# Editing a nanobody against a RelE/StbE toxin

A phenylalanine on a β-strand stands out in an otherwise helical site on this target, a type II toxin-antitoxin system mRNA interferase toxin of the RelE/StbE family, from the Parcubacteria group. The binder is a nanobody. All structures and outcomes here are model predictions, untested by experiment.

Target sequence: MIAVHFKPTFVRQFKKLPSDLQDEVIEKIHEFKHSKNHKKLKVHKLRGALKNYYSFSIDYKNRIVFQYENNREVVFVYIGDHNIYR

Starting nanobody: QVQLVESGGGLVQAGGSLRLSCAASGILISISRMAWYRQDPGKQRALVARINLEDLIQYDDSVKGRFTISRDNAKNTVHLQMNSLKPEDTAVYYCNARVFKTRVDYWGQGTQVTVSS

Folding the sequences together gives this model.
Amino acid sequence: MIAVHFKPTFVRQFKKLPSDLQDEVIEKIHEFKHSKNHKKLKVHKLRGALKNYYSFSIDYKNRIVFQYENNREVVFVYIGDHNIYR
Amino acid sequence: QVQLVESGGGLVQAGGSLRLSCAASGILISISRMAWYRQDPGKQRALVARINLEDLIQYDDSVKGRFTISRDNAKNTVHLQMNSLKPEDTAVYYCNARVFKTRVDYWGQGTQVTVSS
């Protein structure tokens, strides 16, 4: 299982989400912790200015952006509209 | 059978503290979203504090900095530490659990908190 850590910026963004979306995010985080689910979640490496970051989908509008600390640990840095990580 | 039992309510002077506890049975709080709600007469229940499975916490603005929600997974118990109490905090406080994935809500019977001026 992958260990997940949260940056303060992620925590602030999470708190602003509607309650039902918060629940969905938690469900997707639990799926993410099992690497077999990464294809289904569309986990992928970002390009350009964010080339050391990865992303995965919550729904059609919302994504989580993260970095690997190592093969078994990640830090979540953003959640929000996919436009915020171009 | 799921049961949530609140305790720790009572009468306290303004500026005082209370610690509410919610003992759960029939579910694991470690896989539940836990919350405290309050209810004023004639009003709907309002969120006070919430803690999810990842220990991400949310407070109502009126209690931020004064109240602290916490969980003890070993004892299957959730707490609300209520400091710097004000008369406006007077209400019935309810423990709520929402089980992961099913999103079924369970409620306790409530505990009265009364803050005298």
């Amino acid at each position: 299982m992958i260990a997940v850590h949260f940056k303060p910026t992620f925590v602030r963004q999470f708190k602003k989400l509607p309650s039902d979306l918060q629940d969905e995010v938690i469900e997707k985080i639990h799926e993410f912790k099992h690497s077999k689910n990464h294809k289904k979640l569309k986990v992928h490496k970002l390009r350009g200015a964010l080339k050391n970051y990865y992303s995965f989908s919550i729904d059609y509008k919302n994504r989580i952006v993260f970095q690997y600390e190592n093969n078994r640990e990640v830090v979540f840095v953003y959640i929000g509209d996919h436009n915020i990580y171009r | 059978q799921v049961q949530l039992v609140e305790s720790g309510g009572g009468l306290v002077q303004a500026g005082g503290s209370l610690r509410l506890s919610c003992a759960a049975s029939g579910i694991l709080i470690s896989i539940s979203r836990m919350a405290w709600y309050r209810q004023d007469p004639g009003k709907q229940r309002a969120l006070v504090a919430r803690i999810n499975l990842e220990d991400l916490i949310q407070y109502d603005d009126s209690v931020k900095g004064r109240f602290t929600i916490s969980r003890d997974n070993a004892k299957n118990t959730v707490h609300l530490q209520m400091n710097s109490l004000k008369p406006e905090d007077t209400a019935v406080y309810y423990c709520n659990a929402r089980v992961f994935k099913t999103r079924v809500d369970y409620w306790g019977q409530g505990t009265q908190v009364t803050v005298s001026s």

Numbering is sequential along each chain, with no antibody scheme applied. Each round edits the reference, the best design so far. Edited residues belong to the binder, and the residues they touch belong to the target.

## Round 1

In CDR2, Asn52 packs on the target's Ile26, Leu53 packs on His30, and Ile57 grazes Lys15. Arg103 in CDR3 forms a salt bridge with Glu27. Is the effect of N52Y+L53S+I57D+R103Y on affinity positive, negative, or null?

Prediction: Strongly negative. No reliable pose emerges. Losing a salt bridge and shrinking a packing side chain could both hurt, but the edits cannot be separated.

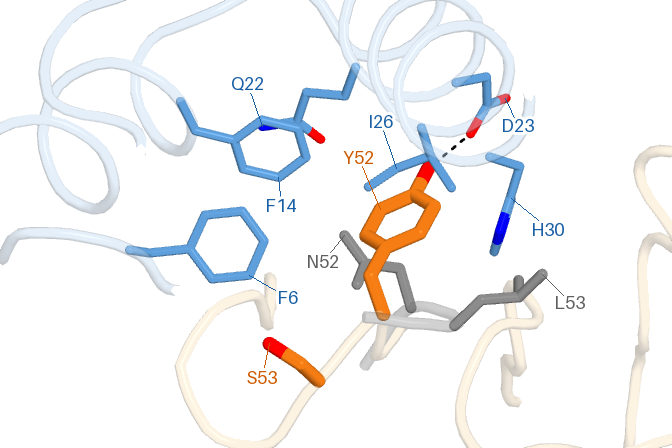
N52Y and L53S near the target's Gln22, Asp23, Ile26 and His30, with old side chains gray, new ones orange and target residues blue. The close-ups each come from a single predicted structure, whose polar contacts are dashed; only those that persist from model to model count as bonds in the text.

## Round 2

Glu54 in CDR2 lies against the target's Phe6, Ile26 and Ile29, hydrogen-bonds to His30 and pairs with Lys33. Lys101 in CDR3 brushes Glu27. Following E54F+K101R, how does binding compare with the reference?

Prediction: It binds far worse. The model cannot place it confidently. Phenylalanine can make neither of glutamate's polar bonds, a plausible cost, though Arg101 may contribute.

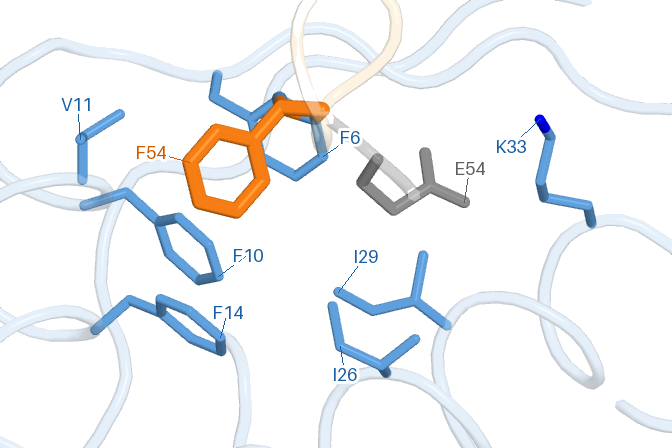
E54F among the target's Phe6, Ile26, Ile29 and Lys33.

## Round 3

Arg50, at the start of CDR2, hydrogen-bonds to the target's Gln22. Suppose someone swaps in R50Y. Would that be an upgrade for binding?

Prediction: No, a large downgrade. The pose is uncertain. A rigid ring may fit poorly where a flexible arginine sits beside the polar Gln22.

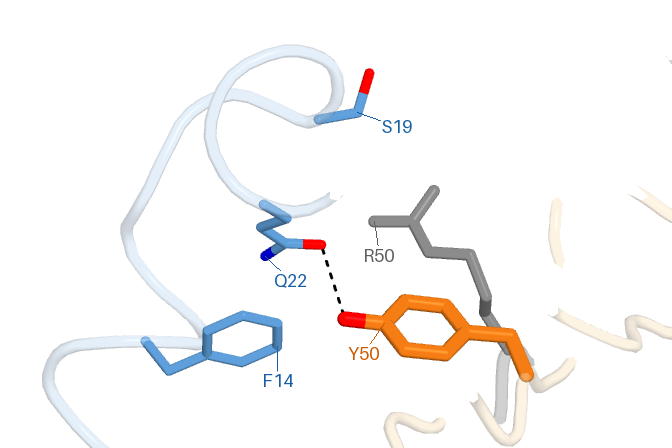
R50Y with the target's Phe14, Ser19 and Gln22.

## Round 4

Asn52 rests on the target's Ile26. Is the effect of N52D on affinity positive, negative, or null?

Prediction: Negative. No dependable pose results. Aspartate is nearly the same shape as asparagine, so the likely cost is a negative charge against a hydrophobic side chain.

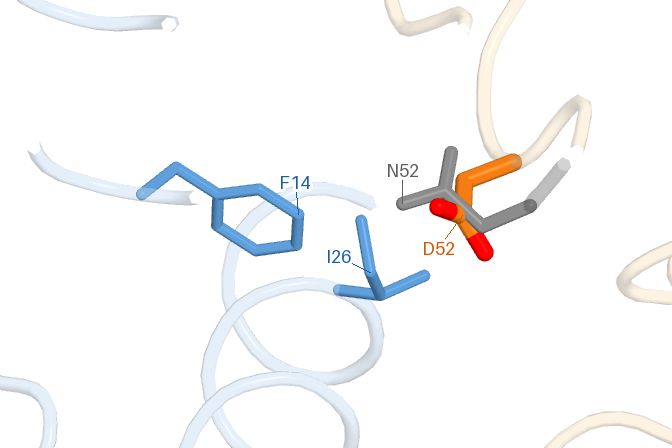
N52D beside the target's Phe14 and Ile26.

## Round 5

Val99 in CDR3 has no steady contact with the target. Following V99P, how does binding compare with the reference?

Prediction: It binds better, and becomes the reference. Pro99 makes no steady contact either, but the binder's Arg98 gains a salt bridge to Asp20, Phe100 reaches Ile26, and Gln58 packs on Lys15. Glu54 loses its packing on Ile26. Proline restricts the backbone and may hold CDR3 in a useful shape.

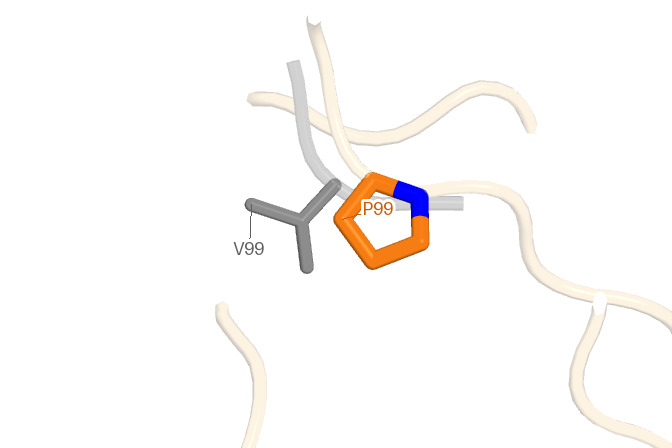
V99P, with no target residue close enough to be drawn.

## Round 6

Leu53 now packs on the target's Ile26 and His30. Glu54 touches Phe6 and Ile29 and bonds to His30 and Lys33. In CDR3, Phe100 covers Ile26, Glu27 and His30, and Lys101 lies on Glu27. Would L53I+E54Y+F100L+K101Y be an upgrade for binding?

Prediction: Yes, an upgrade, and all four edits carry forward. Tyr54 packs on Phe6, Ile26, Ile29, His30 and Lys33 and hydrogen-bonds to the His30 backbone. Tyr101 packs on Glu27 and His30 and bonds to the Glu27 backbone. Leu100 keeps its predecessor's partners, while Ile53 keeps only Ile26. Elsewhere, Ile57 gains a backbone hydrogen bond to Lys15, and Arg103 loses packing on Asp23. The tyrosines may help by combining broad surfaces with hydrogen bonding, but no edit is isolated.

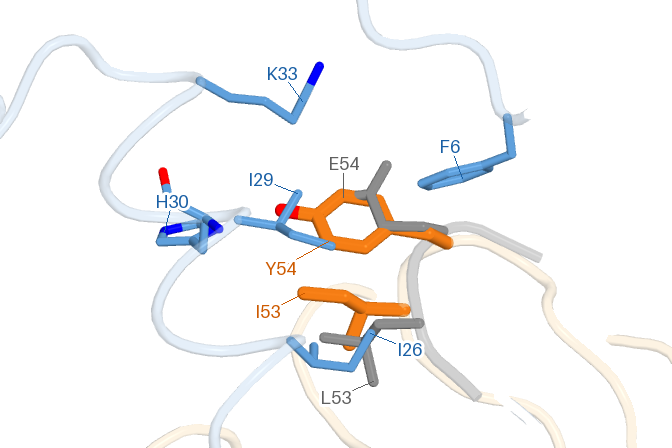
E54Y and L53I with the target's Phe6, Ile26, Ile29, His30 and Lys33.

## Round 7

Asn52 touches the target's Ile26, Leu56 packs on Phe6 and Phe14, Ile57 has its backbone bond to Lys15, and Tyr101 covers Glu27 and His30. Is the effect of N52D+L56V+I57Y+Y101G on affinity positive, negative, or null?

Prediction: Strongly negative. There is no trustworthy pose. N52D is already unfavorable alone, and smaller residues at 56 and 101 probably give up packing too.

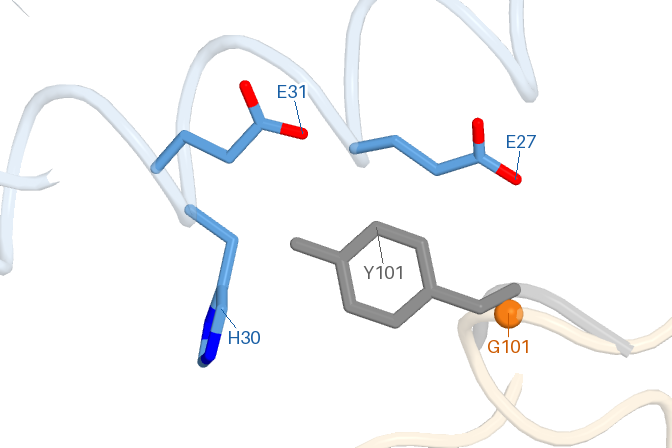
Y101G, laid onto the earlier design's pose, near the target's Glu27, His30 and Glu31.

## Round 8

The binder's own Ile29, in CDR1, has no steady target contact. Leu56 in CDR2 sits on the target's Phe6 and Phe14. Following I29T+L56I, how does binding compare with the reference?

Prediction: It binds better, and both edits enter the reference. Thr29 also makes no steady contact, while Ile56 packs on Phe14 and Lys15. Arg98 adds packing on Asp23, but the hydrogen bonds from Arg33 to Ser19 and Arg50 to Gln22 disappear, as does Ile53's packing on Ile26. Isoleucine's branching may suit this spot, though the contacts do not clearly explain the gain.

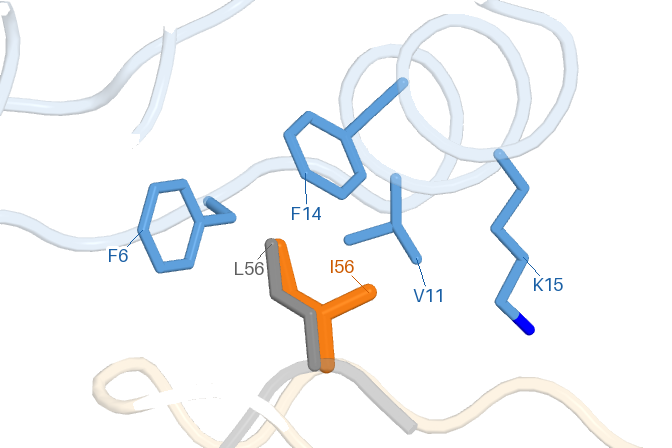
L56I with the target's Phe6, Val11, Phe14 and Lys15.

## Round 9

Asn52 touches the target's Ile26. Tyr54 packs on Phe6, Ile26, Ile29 and Lys33 and bonds to the His30 backbone. Ile57 bonds to Lys15, and Arg103 pairs with Glu27. Would N52S+Y54A+I57D+R103K be an upgrade for binding?

Prediction: No, a downgrade. Ser52 and Asp57 keep the old contacts, but Ala54 reaches only Phe6 and Lys103 has no steady partner. Ile56 shifts from Lys15 to Phe6, and Gln58 loses its hydrogen bonds to Lys15 and Gln22. The thinner interface probably accounts for the drop.

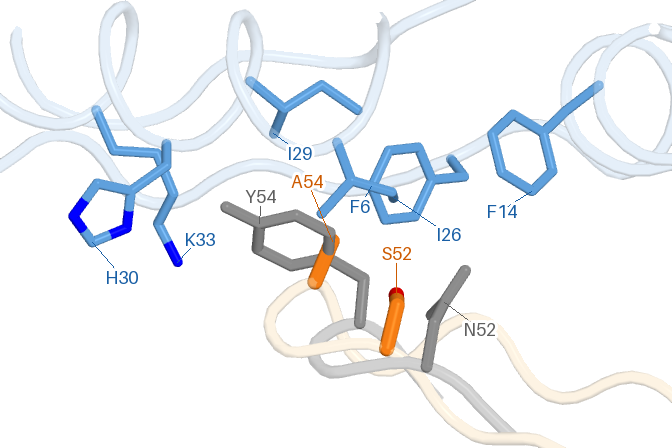
Y54A and N52S near the target's Phe6, Phe14, Ile26 and Ile29.

## Round 10

Tyr54 spans the target's pocket from Phe6 to Lys33. Arg98 in CDR3 packs on Asp23 and forms a salt bridge with it. Is the effect of Y54E+R98D on affinity positive, negative, or null?

Prediction: Strongly negative. The model finds no convincing pose. Asp98 would face Asp23 with a like charge, plausibly turning attraction into repulsion, although this pair alone cannot assign blame.

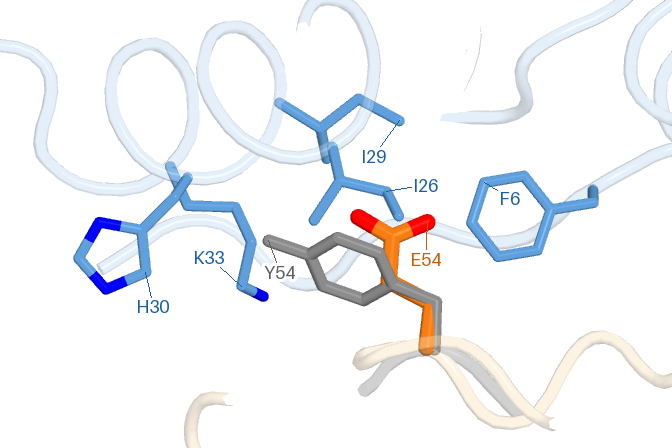
Y54E, laid onto the earlier design's pose, with the target's Phe6, Ile26, Ile29 and Lys33.

## Round 11

Tyr54 occupies the pocket beside the target's Phe6, and Leu100 lies on Glu27 and His30. Following Y54D+L100S, how does binding compare with the reference?

Prediction: It binds far worse. Its placement is unresolved. Both replacements are short and polar, so packing probably suffers in both loops.

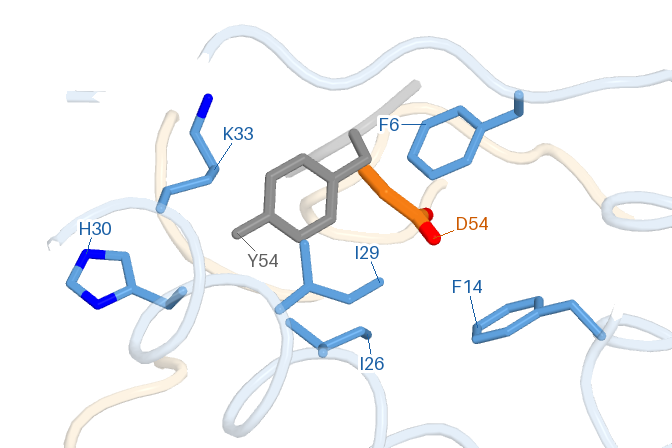
Y54D, laid onto the earlier design's pose, near the target's Phe6, Ile26, Ile29 and His30.

## Round 12

Arg50 now only skims the target's Ser19 and Gln22, while Tyr54 fills its pocket and bonds to the His30 backbone. Would R50F+Y54W be an upgrade for binding?

Prediction: No, a large downgrade. Phe50 hardly reaches Gln22. Trp54 packs on Phe6, Phe14, Val25, Ile26 and Ile29, but loses Lys33 and the His30 bond. The binder's Ser32 gains contact with Ile26. Tryptophan may be too bulky, and a ring at 50 is already suspect from round 3.

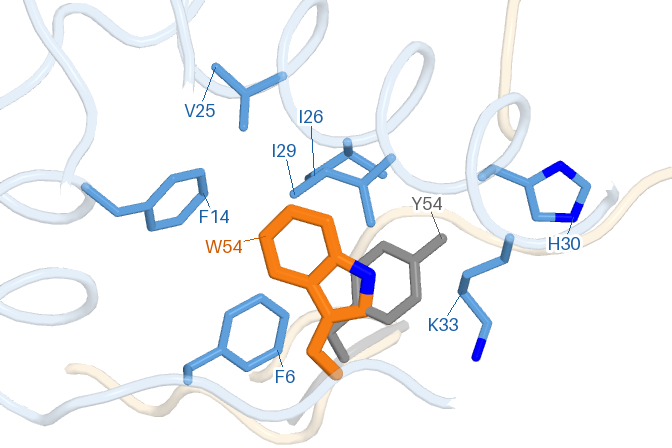
Y54W among the target's Phe6, Phe14, Val25, Ile26 and Ile29.

## Round 13

Tyr54 contacts the target's Phe6, Ile26, Ile29, His30 and Lys33. Is the effect of Y54E alone on affinity positive, negative, or null?

Prediction: About null, so the reference stays. Glu54 still packs on Phe6, Ile26 and Ile29, and a salt bridge to Lys33 seems to offset the lost His30 bond. Arg98 loses its packing on Asp23. This result points to R98D as the main problem in round 10, and cautions against crediting Tyr54 for round 6.

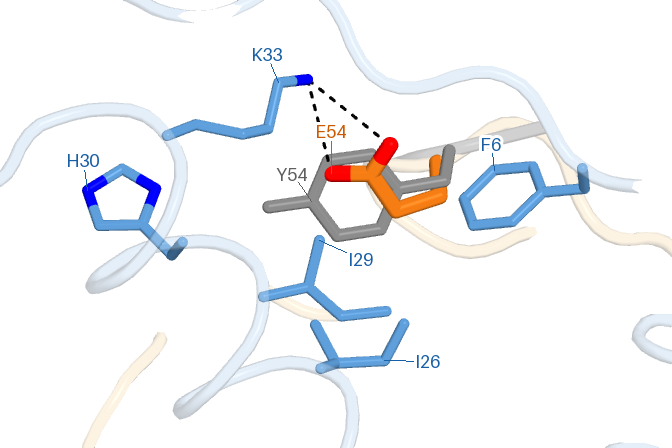
Y54E with the target's Phe6, Ile26, Ile29, His30 and Lys33.

## Round 14

Ile53 makes only glancing contact with the target's Ile26, and Tyr54 sits in the pocket next door. Following I53A+Y54W, how does binding compare with the reference?

Prediction: It binds far worse. Ala53 has no steady contact. Trp54 packs on Phe6, Phe14, Ile26 and Ile29, again without Lys33 or the His30 bond. Tryptophan is the edit shared with round 12, though Ile53 may also support the loop.

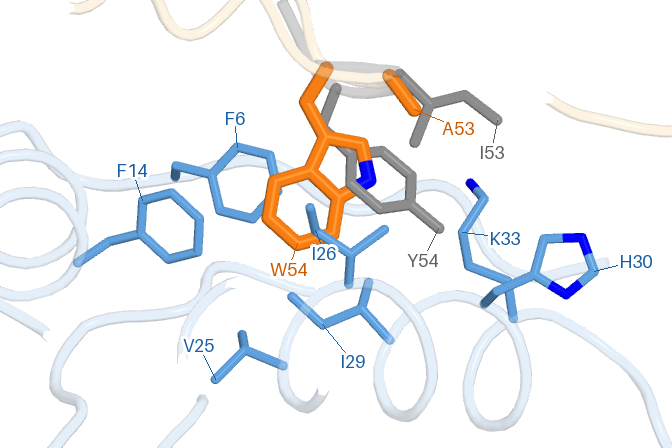
Y54W and I53A near the target's Phe6, Phe14, Ile26 and Ile29.

## Round 15

Tyr54 reaches from the target's Phe6 to Lys33, and Arg103 pairs with Glu27. Would Y54N+R103G be an upgrade for binding?

Prediction: No, a large downgrade. Asn54 touches Phe6 and hydrogen-bonds to Lys33 but misses both isoleucines and His30. Gly103 has no steady contact, and Ile56 trades Lys15 for Phe6. An underfilled pocket and a missing salt bridge may both contribute.

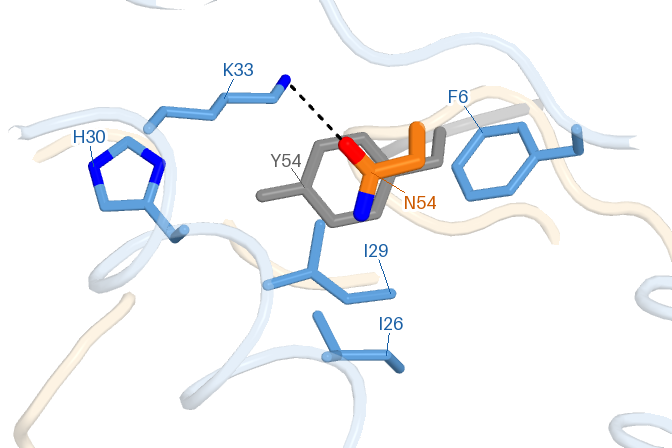
Y54N with the target's Phe6, Ile26, Ile29 and Lys33.

## Round 16

Ile56 packs on the target's Phe14 and Lys15, and Arg103 forms its salt bridge with Glu27. Is the effect of I56E+R103K on affinity positive, negative, or null?

Prediction: Strongly negative. Lys103 pairs with both Glu24 and Glu27, but Glu56 keeps only Phe14, and Gln58 loses its packing and hydrogen bond at Lys15. A charge against the Phe14 ring is the likelier cost, though it is not tested alone.

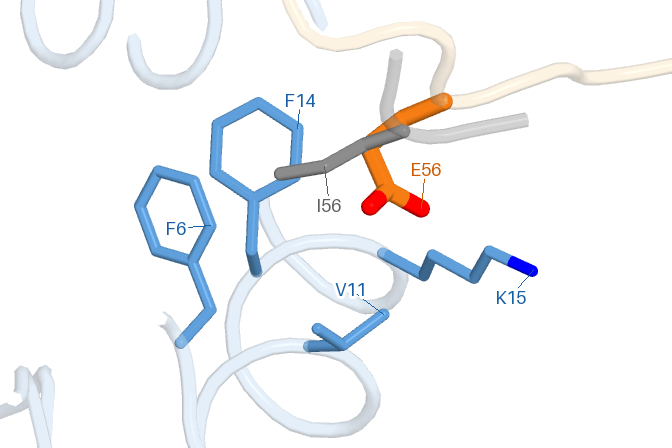
I56E beside the target's Phe6, Val11, Phe14 and Lys15.

## Round 17

Ser32 in CDR1 grazes the target's Ile26, and Asn52 packs on it. Tyr54 fills its pocket and bonds to the His30 backbone, while Ile56 lies on Phe14 and Lys15. Following S32I+N52H+Y54W+I56L, how does binding compare with the reference?

Prediction: It binds far worse. Yet contacts spread: Ile32 packs on Asp23 and Ile26, His52 on Phe14 and Ile26, and Leu56 on Phe6, Val11 and Phe14. Trp54 touches all of tyrosine's partners but lacks its hydrogen bond. Arg33 adds packing on Asp23, and Tyr101 a backbone bond to Glu27. Crowding is possible, but the contacts leave the drop unexplained.

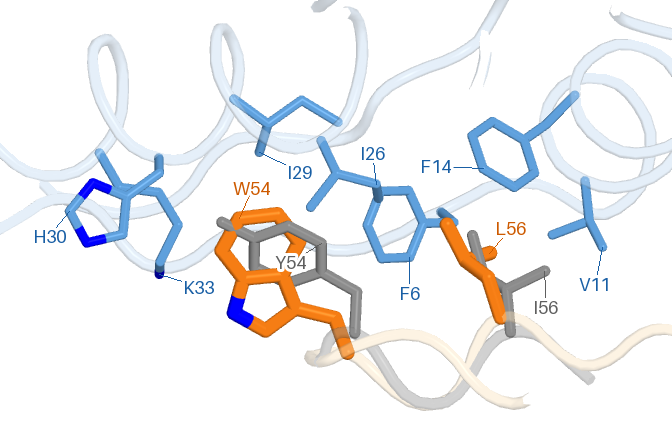
Y54W and I56L with the target's Phe6, Val11, Phe14, Ile26 and His30.

## What this target wants

The best design is the reference from round 8, carrying I29T+L53I+E54Y+L56I+V99P+F100L+K101Y. It is predicted to bind far better than the starting nanobody, with a confidently modelled interface.

Final sequence: QVQLVESGGGLVQAGGSLRLSCAASGILTSISRMAWYRQDPGKQRALVARINIYDIIQYDDSVKGRFTISRDNAKNTVHLQMNSLKPEDTAVYYCNARPLYTRVDYWGQGTQVTVSS

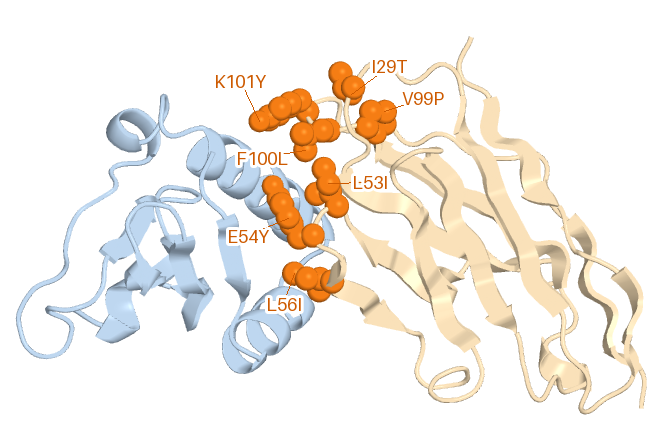
The final complex, with the target pale blue, the binder pale orange and side chains that differ from the start as orange spheres.

In CDR2, the predictions favor a residue at 54 that packs on the target's Phe6, Ile26 and Ile29 and also makes a polar bond at His30 or Lys33. Tyrosine and glutamate do about equally well. They favor neutral Asn52 against Ile26 and hydrophobic Ile56 against Phe14 and Lys15. The backbone at 57 bonds to Lys15, and Gln58 to Lys15 and Gln22.

Along the target's acidic helix face, they favor positive charge: the binder's Arg33 and Arg98 at Asp23, and Arg103 at Glu27. Leu100 and Tyr101 supply packing over Glu27 and His30, and Pro99 helps, probably by shaping the loop.

The predictions argue against tyrosine at 50 and aspartate at 52, each tested alone, and against aspartate at 98. On weaker evidence from combined edits, they disfavor phenylalanine, tryptophan or short side chains at 54, charge at 56, and very small residues at 100, 101 or 103.